# Reshaping a minibinder for a DUF4783 domain protein, step by step

The target is a DUF4783 domain-containing protein from Bacteroidota: MKQILTLLVVFFAYTAYSQNTEALISGLKNGSAAAVAKHFEANIELTLGKNSSAYSKQQAEAVLRNYFTKNSVKGFELKHQGTSPEGSKYLVGTLQTANGNFNTYAYGKAANGMFLVRELRIEE

The starting binder is a minibinder of 88 residues: ENEDDVEIVRSKYGSRSKLELVRDGNTIKILVGGPDRFLVWFNDKREGPLLSKEDVIEALRENGVEADESMSAEELAELFIRLLAKLQ

A model of the two together, with the target as the first chain:
């Protein structure tokens, strides 16, 4: 009983210290592969539609740029975000495109005041 | 069956499993972000914790629910959302 209540209290306190993800959100909102890719770790798992692979940061930017060319971005709606005590972070939202709205999920960590993304998924 | 009681709505978010439970006007959601990643949020709050498999197992065990590392993330998420609902 007390331990799960303690976890809930830590959760509330921890959300007050949640890292700022505004730059990544702006990149997604504007369909800017360059802005989004600034957040990529050196190697990133990128899922775009049904295609999933591990890429270098440079390769992932190129693949994402092509994806945004084929799916003109109209906006992005943030649904949820959060952190762990160990510094892991996530972002869940909806990418709004000319071809429909897609579930978006980003996972990674906080480093140097930036959300460094290890996994990005944009799926139907 | 109703023995596992309360309505858990099971869905997908992309390829990820998502659970939702509504009780007494409160909504609990869990998205399984990976085998060791549980994204948990309550009601329409934008912020929610990211919990590890170890965190979930510990919370379950401390509340009398059998759980161990051999269980899948989906199995653990089901147990955990029910526990959270009971503690509301």

Everything below is computed, not measured: the structures are models, and each change in binding reflects how a structure prediction model scored that variant's interface.

## Strands 1 to 3

The first step was a single mutation, G34→R, in strand 3 of the binder. G34 made no steady contact with the target. Predicted affinity after G34→R stood far below that of the parent. The model did not place the new arginine reliably, so there are no contacts to explain the drop. One possible reason is size: arginine puts a long, charged side chain where glycine had none. The parent stayed as it was.

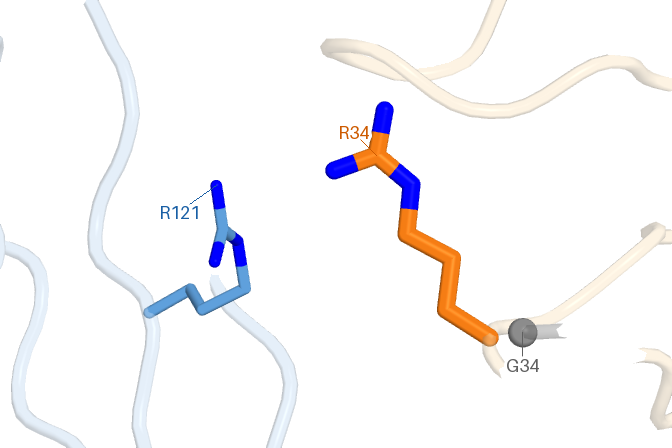
Close-up of G34→R on the binder, with the old residue in gray, the new arginine in orange and the target's R121 in blue. Only one of the repeated predictions is pictured each time, with dashes for its possible hydrogen bonds; the discussion ignores those that don't recur across predictions.

The next step tried Y13→T in strand 1. In the parent, Y13 packed against the target's V92 and N103, and its side chain hydrogen-bonded to the backbone of G93. In the Y13→T variant, the predicted interaction with the target was weakened. The binder shifted in its modelled pose. T13 packed on N103 and Y105 and gained a hydrogen bond from its own backbone to Y105, but the contacts with V92 and G93 were gone. Nearby, R37 lost its hydrogen bond to Y105. Threonine is smaller than tyrosine and has no aromatic ring, which may be why it held this patch less well. Y13 was kept.

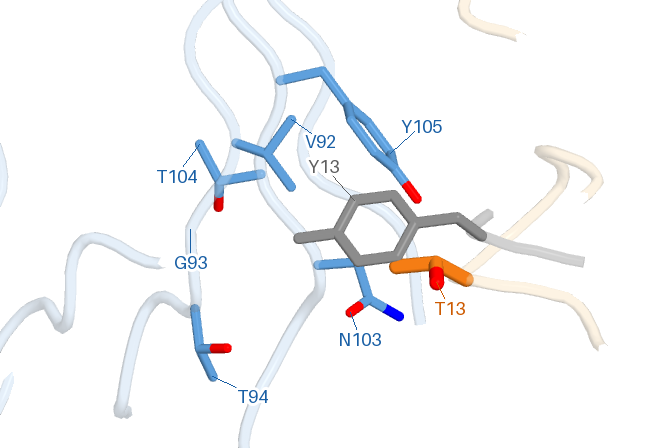
Close-up of Y13→T, with the target's V92, G93, T94, N103, T104 and Y105.

Three mutations came together in the following step: R23→H in strand 2, G34→R in strand 3 and R46→V in the loop before strand 5. R23 and G34 had no steady target contacts. R46 packed on the target's L78 and shared a backbone-to-backbone hydrogen bond with Q81. This triple variant was predicted to bind the target far more loosely than the parent. None of the three new side chains could be placed with confidence. G34→R had also scored far lower alone, so it may account for much of the loss, but this step cannot judge R23→H or R46→V. None of the three was carried forward.

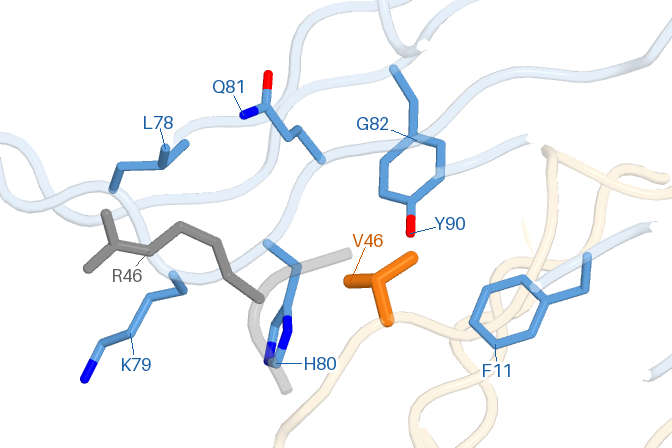
Close-up of R46→V, laid onto the earlier design's pose, with the target's F11, L78, K79, H80, Q81, G82 and Y90.

## Strand 4 and two loops

This step combined R37→S in strand 4, R46→S in the loop before strand 5, and L87→E near the end of the chain. R37 hydrogen-bonded to the target's Y105, packed on Y107 and formed a salt bridge with E119. R46 touched L78 and Q81 as before, and L87 had no steady contact. The variant was predicted to bind the target far worse. S37 made no steady contact at all. S46 kept the backbone pairing with Q81 but lost L78, while E87 packed on I4. Serine is short and uncharged, so it cannot replace arginine's salt bridge with E119, a likely part of the loss. The parent was unchanged.

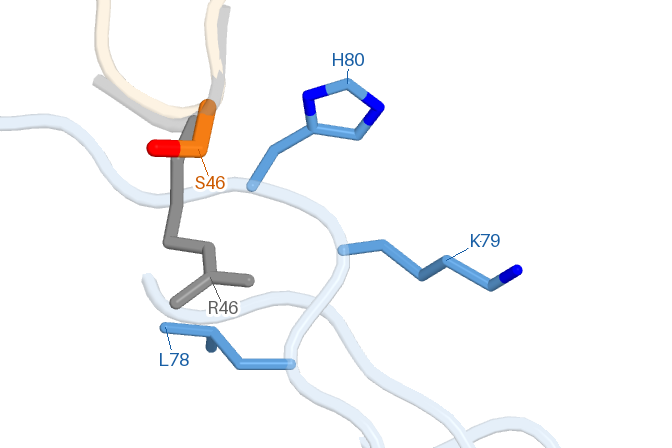
Close-up of R46→S, with the target's L78, K79 and H80.

G14→P came next, in the loop after strand 1. G14 only grazed the target, near N103, E123 and E124. The change seemed to hurt, with a large predicted loss. P14 actually packed more firmly, on N103 and E123. However, Y13 lost its hydrogen bond to the backbone of G93, and R46 no longer packed on L78. Proline is much stiffer than glycine, so it may have disturbed the loop and its neighbors. G14 stayed.

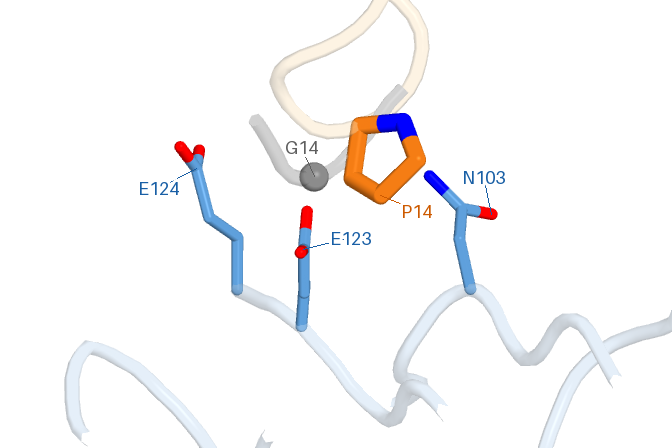
Close-up of G14→P, with the target's N103, E123 and E124.

The next variant carried Y13→W in strand 1, E47→Y in the loop before strand 5, and L83→F in helix 2. Y13 had the contacts described above. E47 hydrogen-bonded to the target's Q81 and packed on it, and L83 made no steady contact. With all three in place, the binder was predicted to underperform the parent by a wide margin. No reliable placement emerged for any of the new residues, so the contacts cannot say which mutation was costly. All three were dropped.

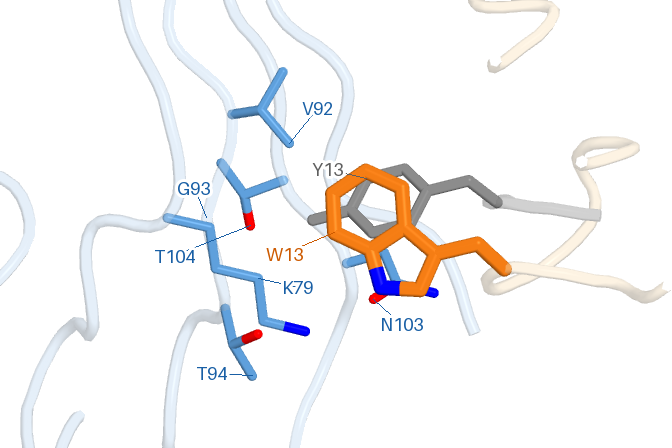
Close-up of Y13→W, with the target's K79, V92, G93, T94, N103 and T104.

## Where the loop meets strand 5

Here R37→L in strand 4 was joined by P49→W at the start of strand 5 and E62→T in helix 1. R37 bonded to Y105 and E119 and packed on Y107. P49 brushed the target's T83 and Y90, and E62 touched nothing steadily. Predicted affinity after these changes stood far below that of the parent. L37 still packed on Y107, but leucine has no charge to offer E119. W49 packed on F12, yet the pose shifted and L50 lost its backbone pairing with T83. The lost charge at 37 may have contributed, though the step does not isolate it. The parent held.

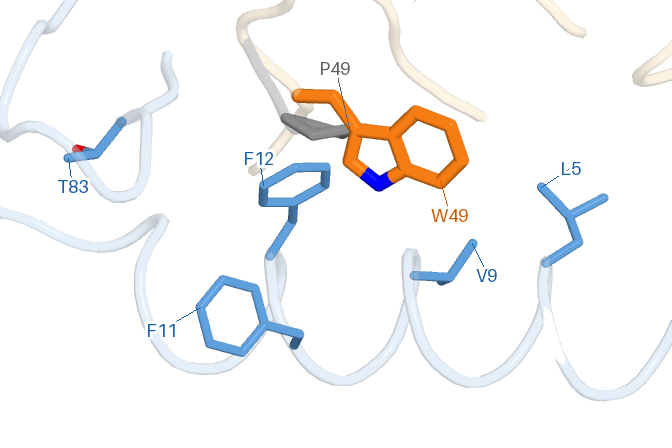
Close-up of P49→W, with the target's L5, V9, F11, F12 and T83.

Another trio followed: K45→E and R46→V in the loop, and P49→V in strand 5. K45 made a hydrogen bond from its backbone to the target's H80. R46 packed on L78 and paired with Q81 through the backbone, while P49 barely reached T83 and Y90. In this variant, the predicted interaction with the target was strengthened. E45 kept the backbone bond to H80, and V46 kept both of its predecessor's contacts. V49 packed on F11. There were losses too, including R16's salt bridge with E119, while Y13 and R16 now packed on Y105. A likely help is V49, a greasy side chain against a greasy phenylalanine, but the three mutations were not separated. All three became part of the new parent.

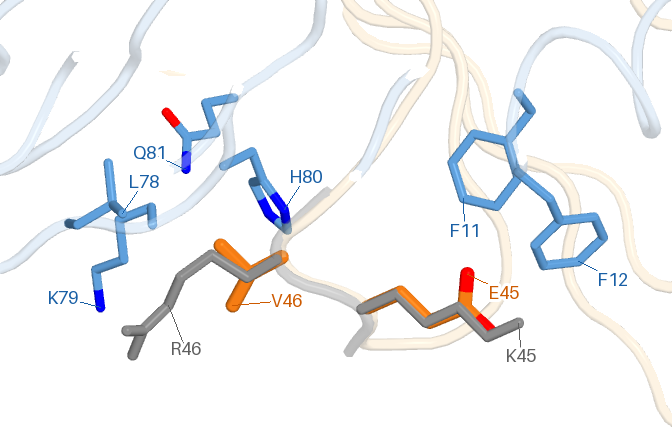
Close-up of K45→E and R46→V, with the target's F11, F12, L78, K79, H80 and Q81.

## Helix 1 and the middle strands

The next step was D55→E in helix 1. D55 sat near the target's E86, so two negative charges faced each other. This variant was predicted to bind the target more loosely. E55 remained close to E86, with the same charge and a slightly longer side chain. The listed contacts did not otherwise change, so they do not explain the loss. D55 stayed.

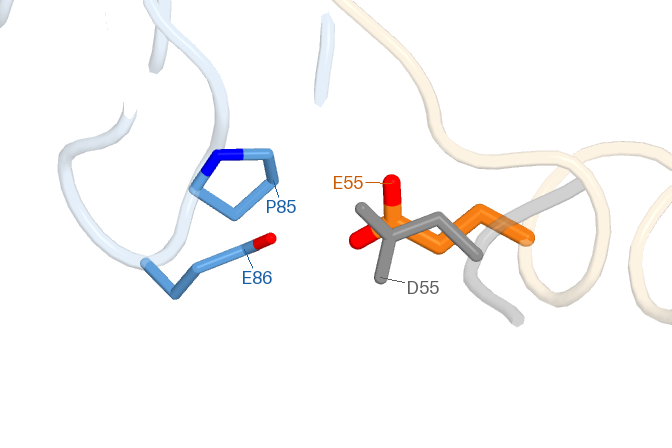
Close-up of D55→E, with the target's P85 and E86.

G34→R was then tried again, alone, on the new parent. G34 still had no steady target contact. The variant was predicted to bind the target far worse. This time the arginine was placed: it formed salt bridges with the target's E45 and E119, but also sat near the positively charged R121. Meanwhile, R37 lost its own salt bridge with E119. Crowding positive charge around R121 may have offset the new attractions. Glycine was kept.

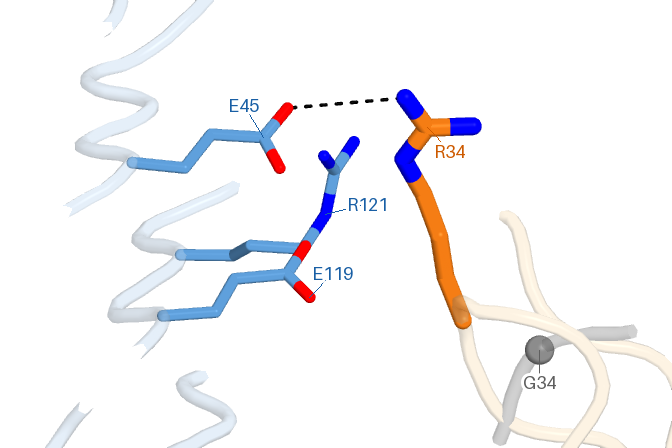
Close-up of G34→R on the updated parent, with the target's E45, E119 and R121.

F42→V followed, in strand 4. F42 made no steady contact with the target. The change seemed to help, by the model's prediction. V42 made no steady contact either, and the one listed difference was a loss, as L31 stopped packing on V92. The contacts therefore do not explain the gain. V42 joined E45, V46 and V49 in the parent.

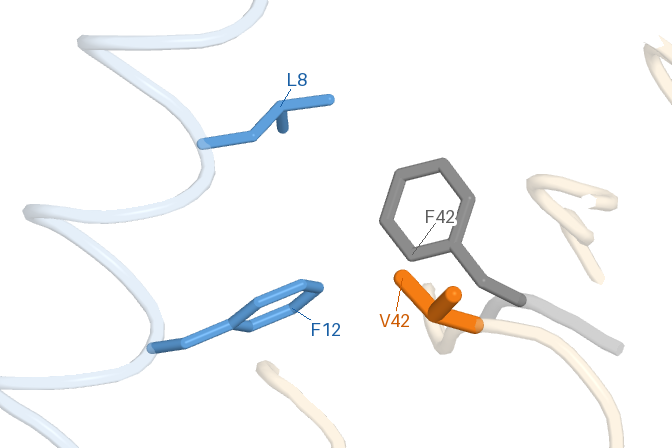
Close-up of F42→V, with the target's L8 and F12.

The next combination was G34→R in strand 3 with D55→E and A59→I in helix 1. G34 and A59 had no steady contacts, and D55 sat near E86. With these mutations in place, the binder was predicted to fall far short of the parent. R34 again bridged to the target's E45 and E119 near R121, and E55 stayed close to E86. I59 touched nothing steadily, and G33 lost a backbone hydrogen bond to Y90. The added positive charge near R121 may have counted against R34 here too, but the loss cannot be divided among the three. None was kept.

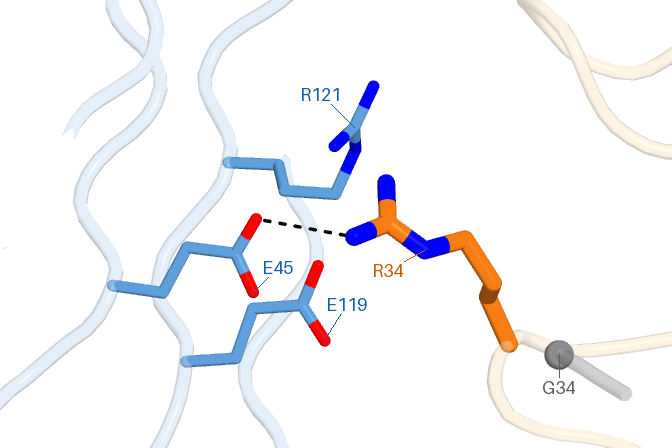
Close-up of G34→R from the triple variant, with the target's E45, E119 and R121.

## The outer loops and helix 1

D44→E and E45→L, both in the loop after strand 4, were paired with L87→Y near the end of the chain. D44 grazed the target's H80, E45 held H80 through its backbone, and L87 made no steady contact. Predicted affinity after the three changes stood far below that of the parent. L45 kept the backbone bond to H80, while E44 and Y87 made no steady contacts. Elsewhere, Y13 and R16 gained polar contacts, but R37 stopped packing on Y90 and G33 lost its bond to that residue. This mix of gains and losses does not single out a cause. The parent was unchanged.

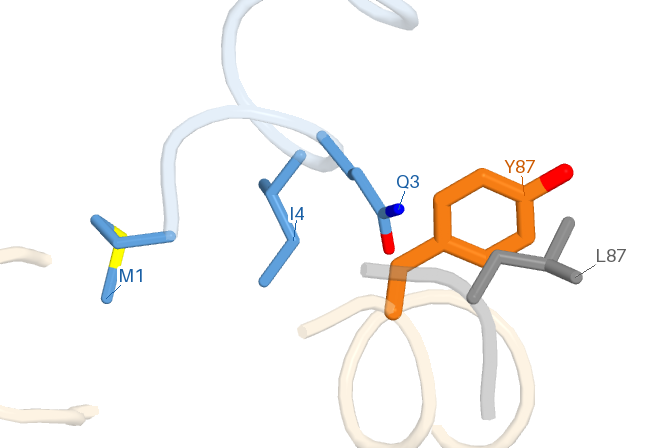
Close-up of L87→Y, with the target's M1, Q3 and I4.

N63→H, in helix 1, was a single mutation at a residue with no steady target contact. In this variant, the predicted interaction with the target was preserved, about level with the parent. H63 made no steady contact either, which fits a position that matters little to the interface. The parent kept N63.

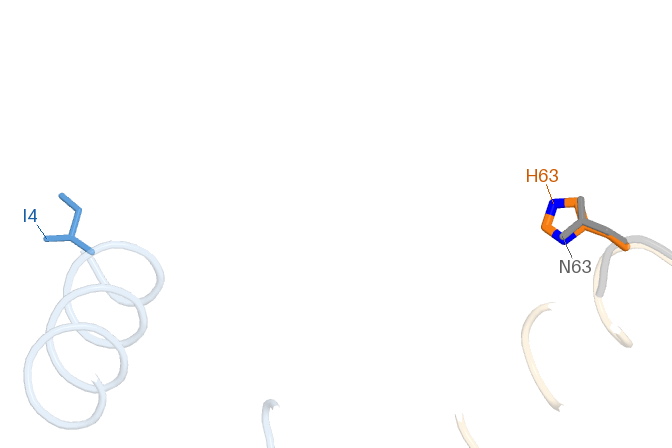
Close-up of N63→H, with the target's I4.

## Strands 1 to 3 with the updated strand 4

G34→R returned as a single mutation, now with V42 in the parent. G34 again had no steady contact. The variant was predicted to bind the target more loosely. R34 bridged to the target's E45 and E119 and packed on E119, but it still sat near R121. G33 lost its backbone bond to Y90, and L39 no longer packed on H80. Like charges near R121 remain a plausible cost. Glycine stayed.

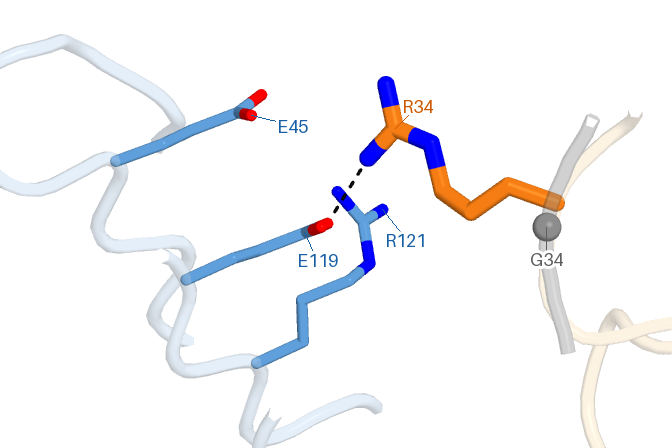
Close-up of G34→R with V42 in the parent, showing the target's E45, E119 and R121.

The next step joined R16→D in strand 2, D55→E in helix 1 and D68→S in a loop. R16 packed on the target's Y105 with its positive charge near R121, D55 sat near E86, and D68 had no steady contact. The variant was predicted to bind the target worse. On paper D16 looked good, with a salt bridge to R121, a hydrogen bond to Y90 and packing on Y105. E55 packed on P85 but stayed near E86, and S68 touched nothing steadily. Since the new contacts mostly look favorable, they do not explain the loss. The parent held.

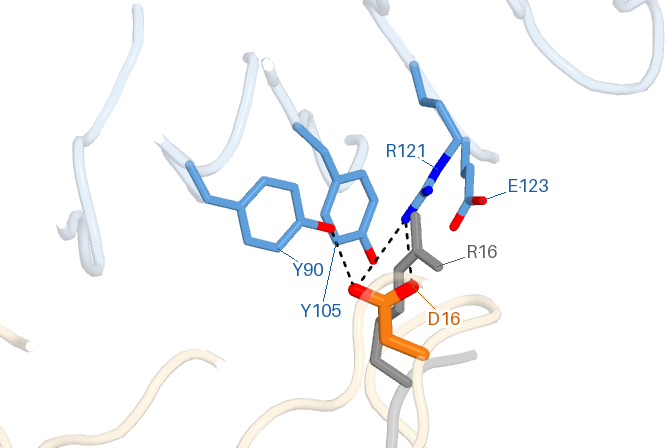
Close-up of R16→D, with the target's Y90, Y105, R121 and E123.

R16→D appeared once more, with Y13→V in strand 1 and V42→L in strand 4. Y13 now packed on V92, N103 and Y105 and made a backbone hydrogen bond to Y105. R16 was as in the previous step, and V42 had no steady contact. The combination seemed to hurt, according to the prediction. V13 kept the backbone bond but lost all three packing contacts. D16 made the same contacts as before, and L42 made none. Valine is smaller than tyrosine and lacks its ring, a likely part of the loss. None of these mutations was kept.

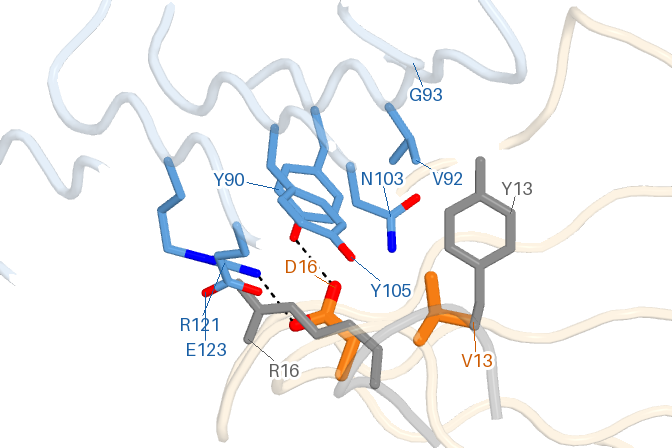
Close-up of Y13→V and R16→D, with the target's Y90, V92, G93, N103, Y105, R121 and E123.

The best design overall was therefore the parent carrying K45→E, R46→V, P49→V and F42→V, predicted to bind far better than the starting binder: ENEDDVEIVRSKYGSRSKLELVRDGNTIKILVGGPDRFLVWVNDEVEGVLLSKEDVIEALRENGVEADESMSAEELAELFIRLLAKLQ

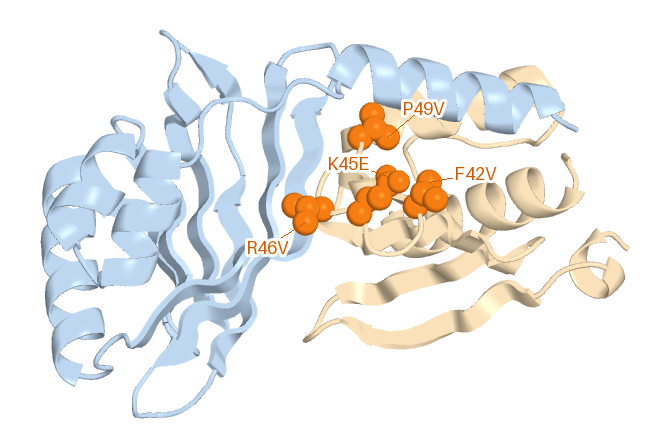
The whole final complex, with the target in pale blue, the binder in pale orange and the side chains that differ from the start as orange spheres.

## What this target wants from a binder

The predictions favor a large aromatic residue at 13, against the target's V92, N103 and Y105. Tyrosine outscored threonine alone, and tryptophan and valine in combinations. They also favor arginine at 37, where it can pair with E119 and pack on Y107. Serine and leucine there both came with large losses, though always alongside other mutations.

At the loop and strand 5, valine suits 46, over L78, and 49, against F11. Glutamate at 45 arrived with them, so their shares of the gain are unknown. The backbone pairings of V46 and G48 with Q81, and of L50 with T83, also run through the final interface and look worth preserving.

Some preferences lack a clear contact to explain them. Valine beat phenylalanine at 42, and aspartate beat glutamate at 55. Arginine at 16 looks safer than aspartate, though that swap was never tested alone.

What to avoid is clearest at 34: arginine there lowered the prediction every time, alone or in company, despite its salt bridges. Glycine is also the better choice at 14, where proline cost a great deal. Position 63 appears free to vary, at least between asparagine and histidine. The broader lesson is that an added contact is not always a gain: the predictions favor new side chains that leave the surrounding interface intact.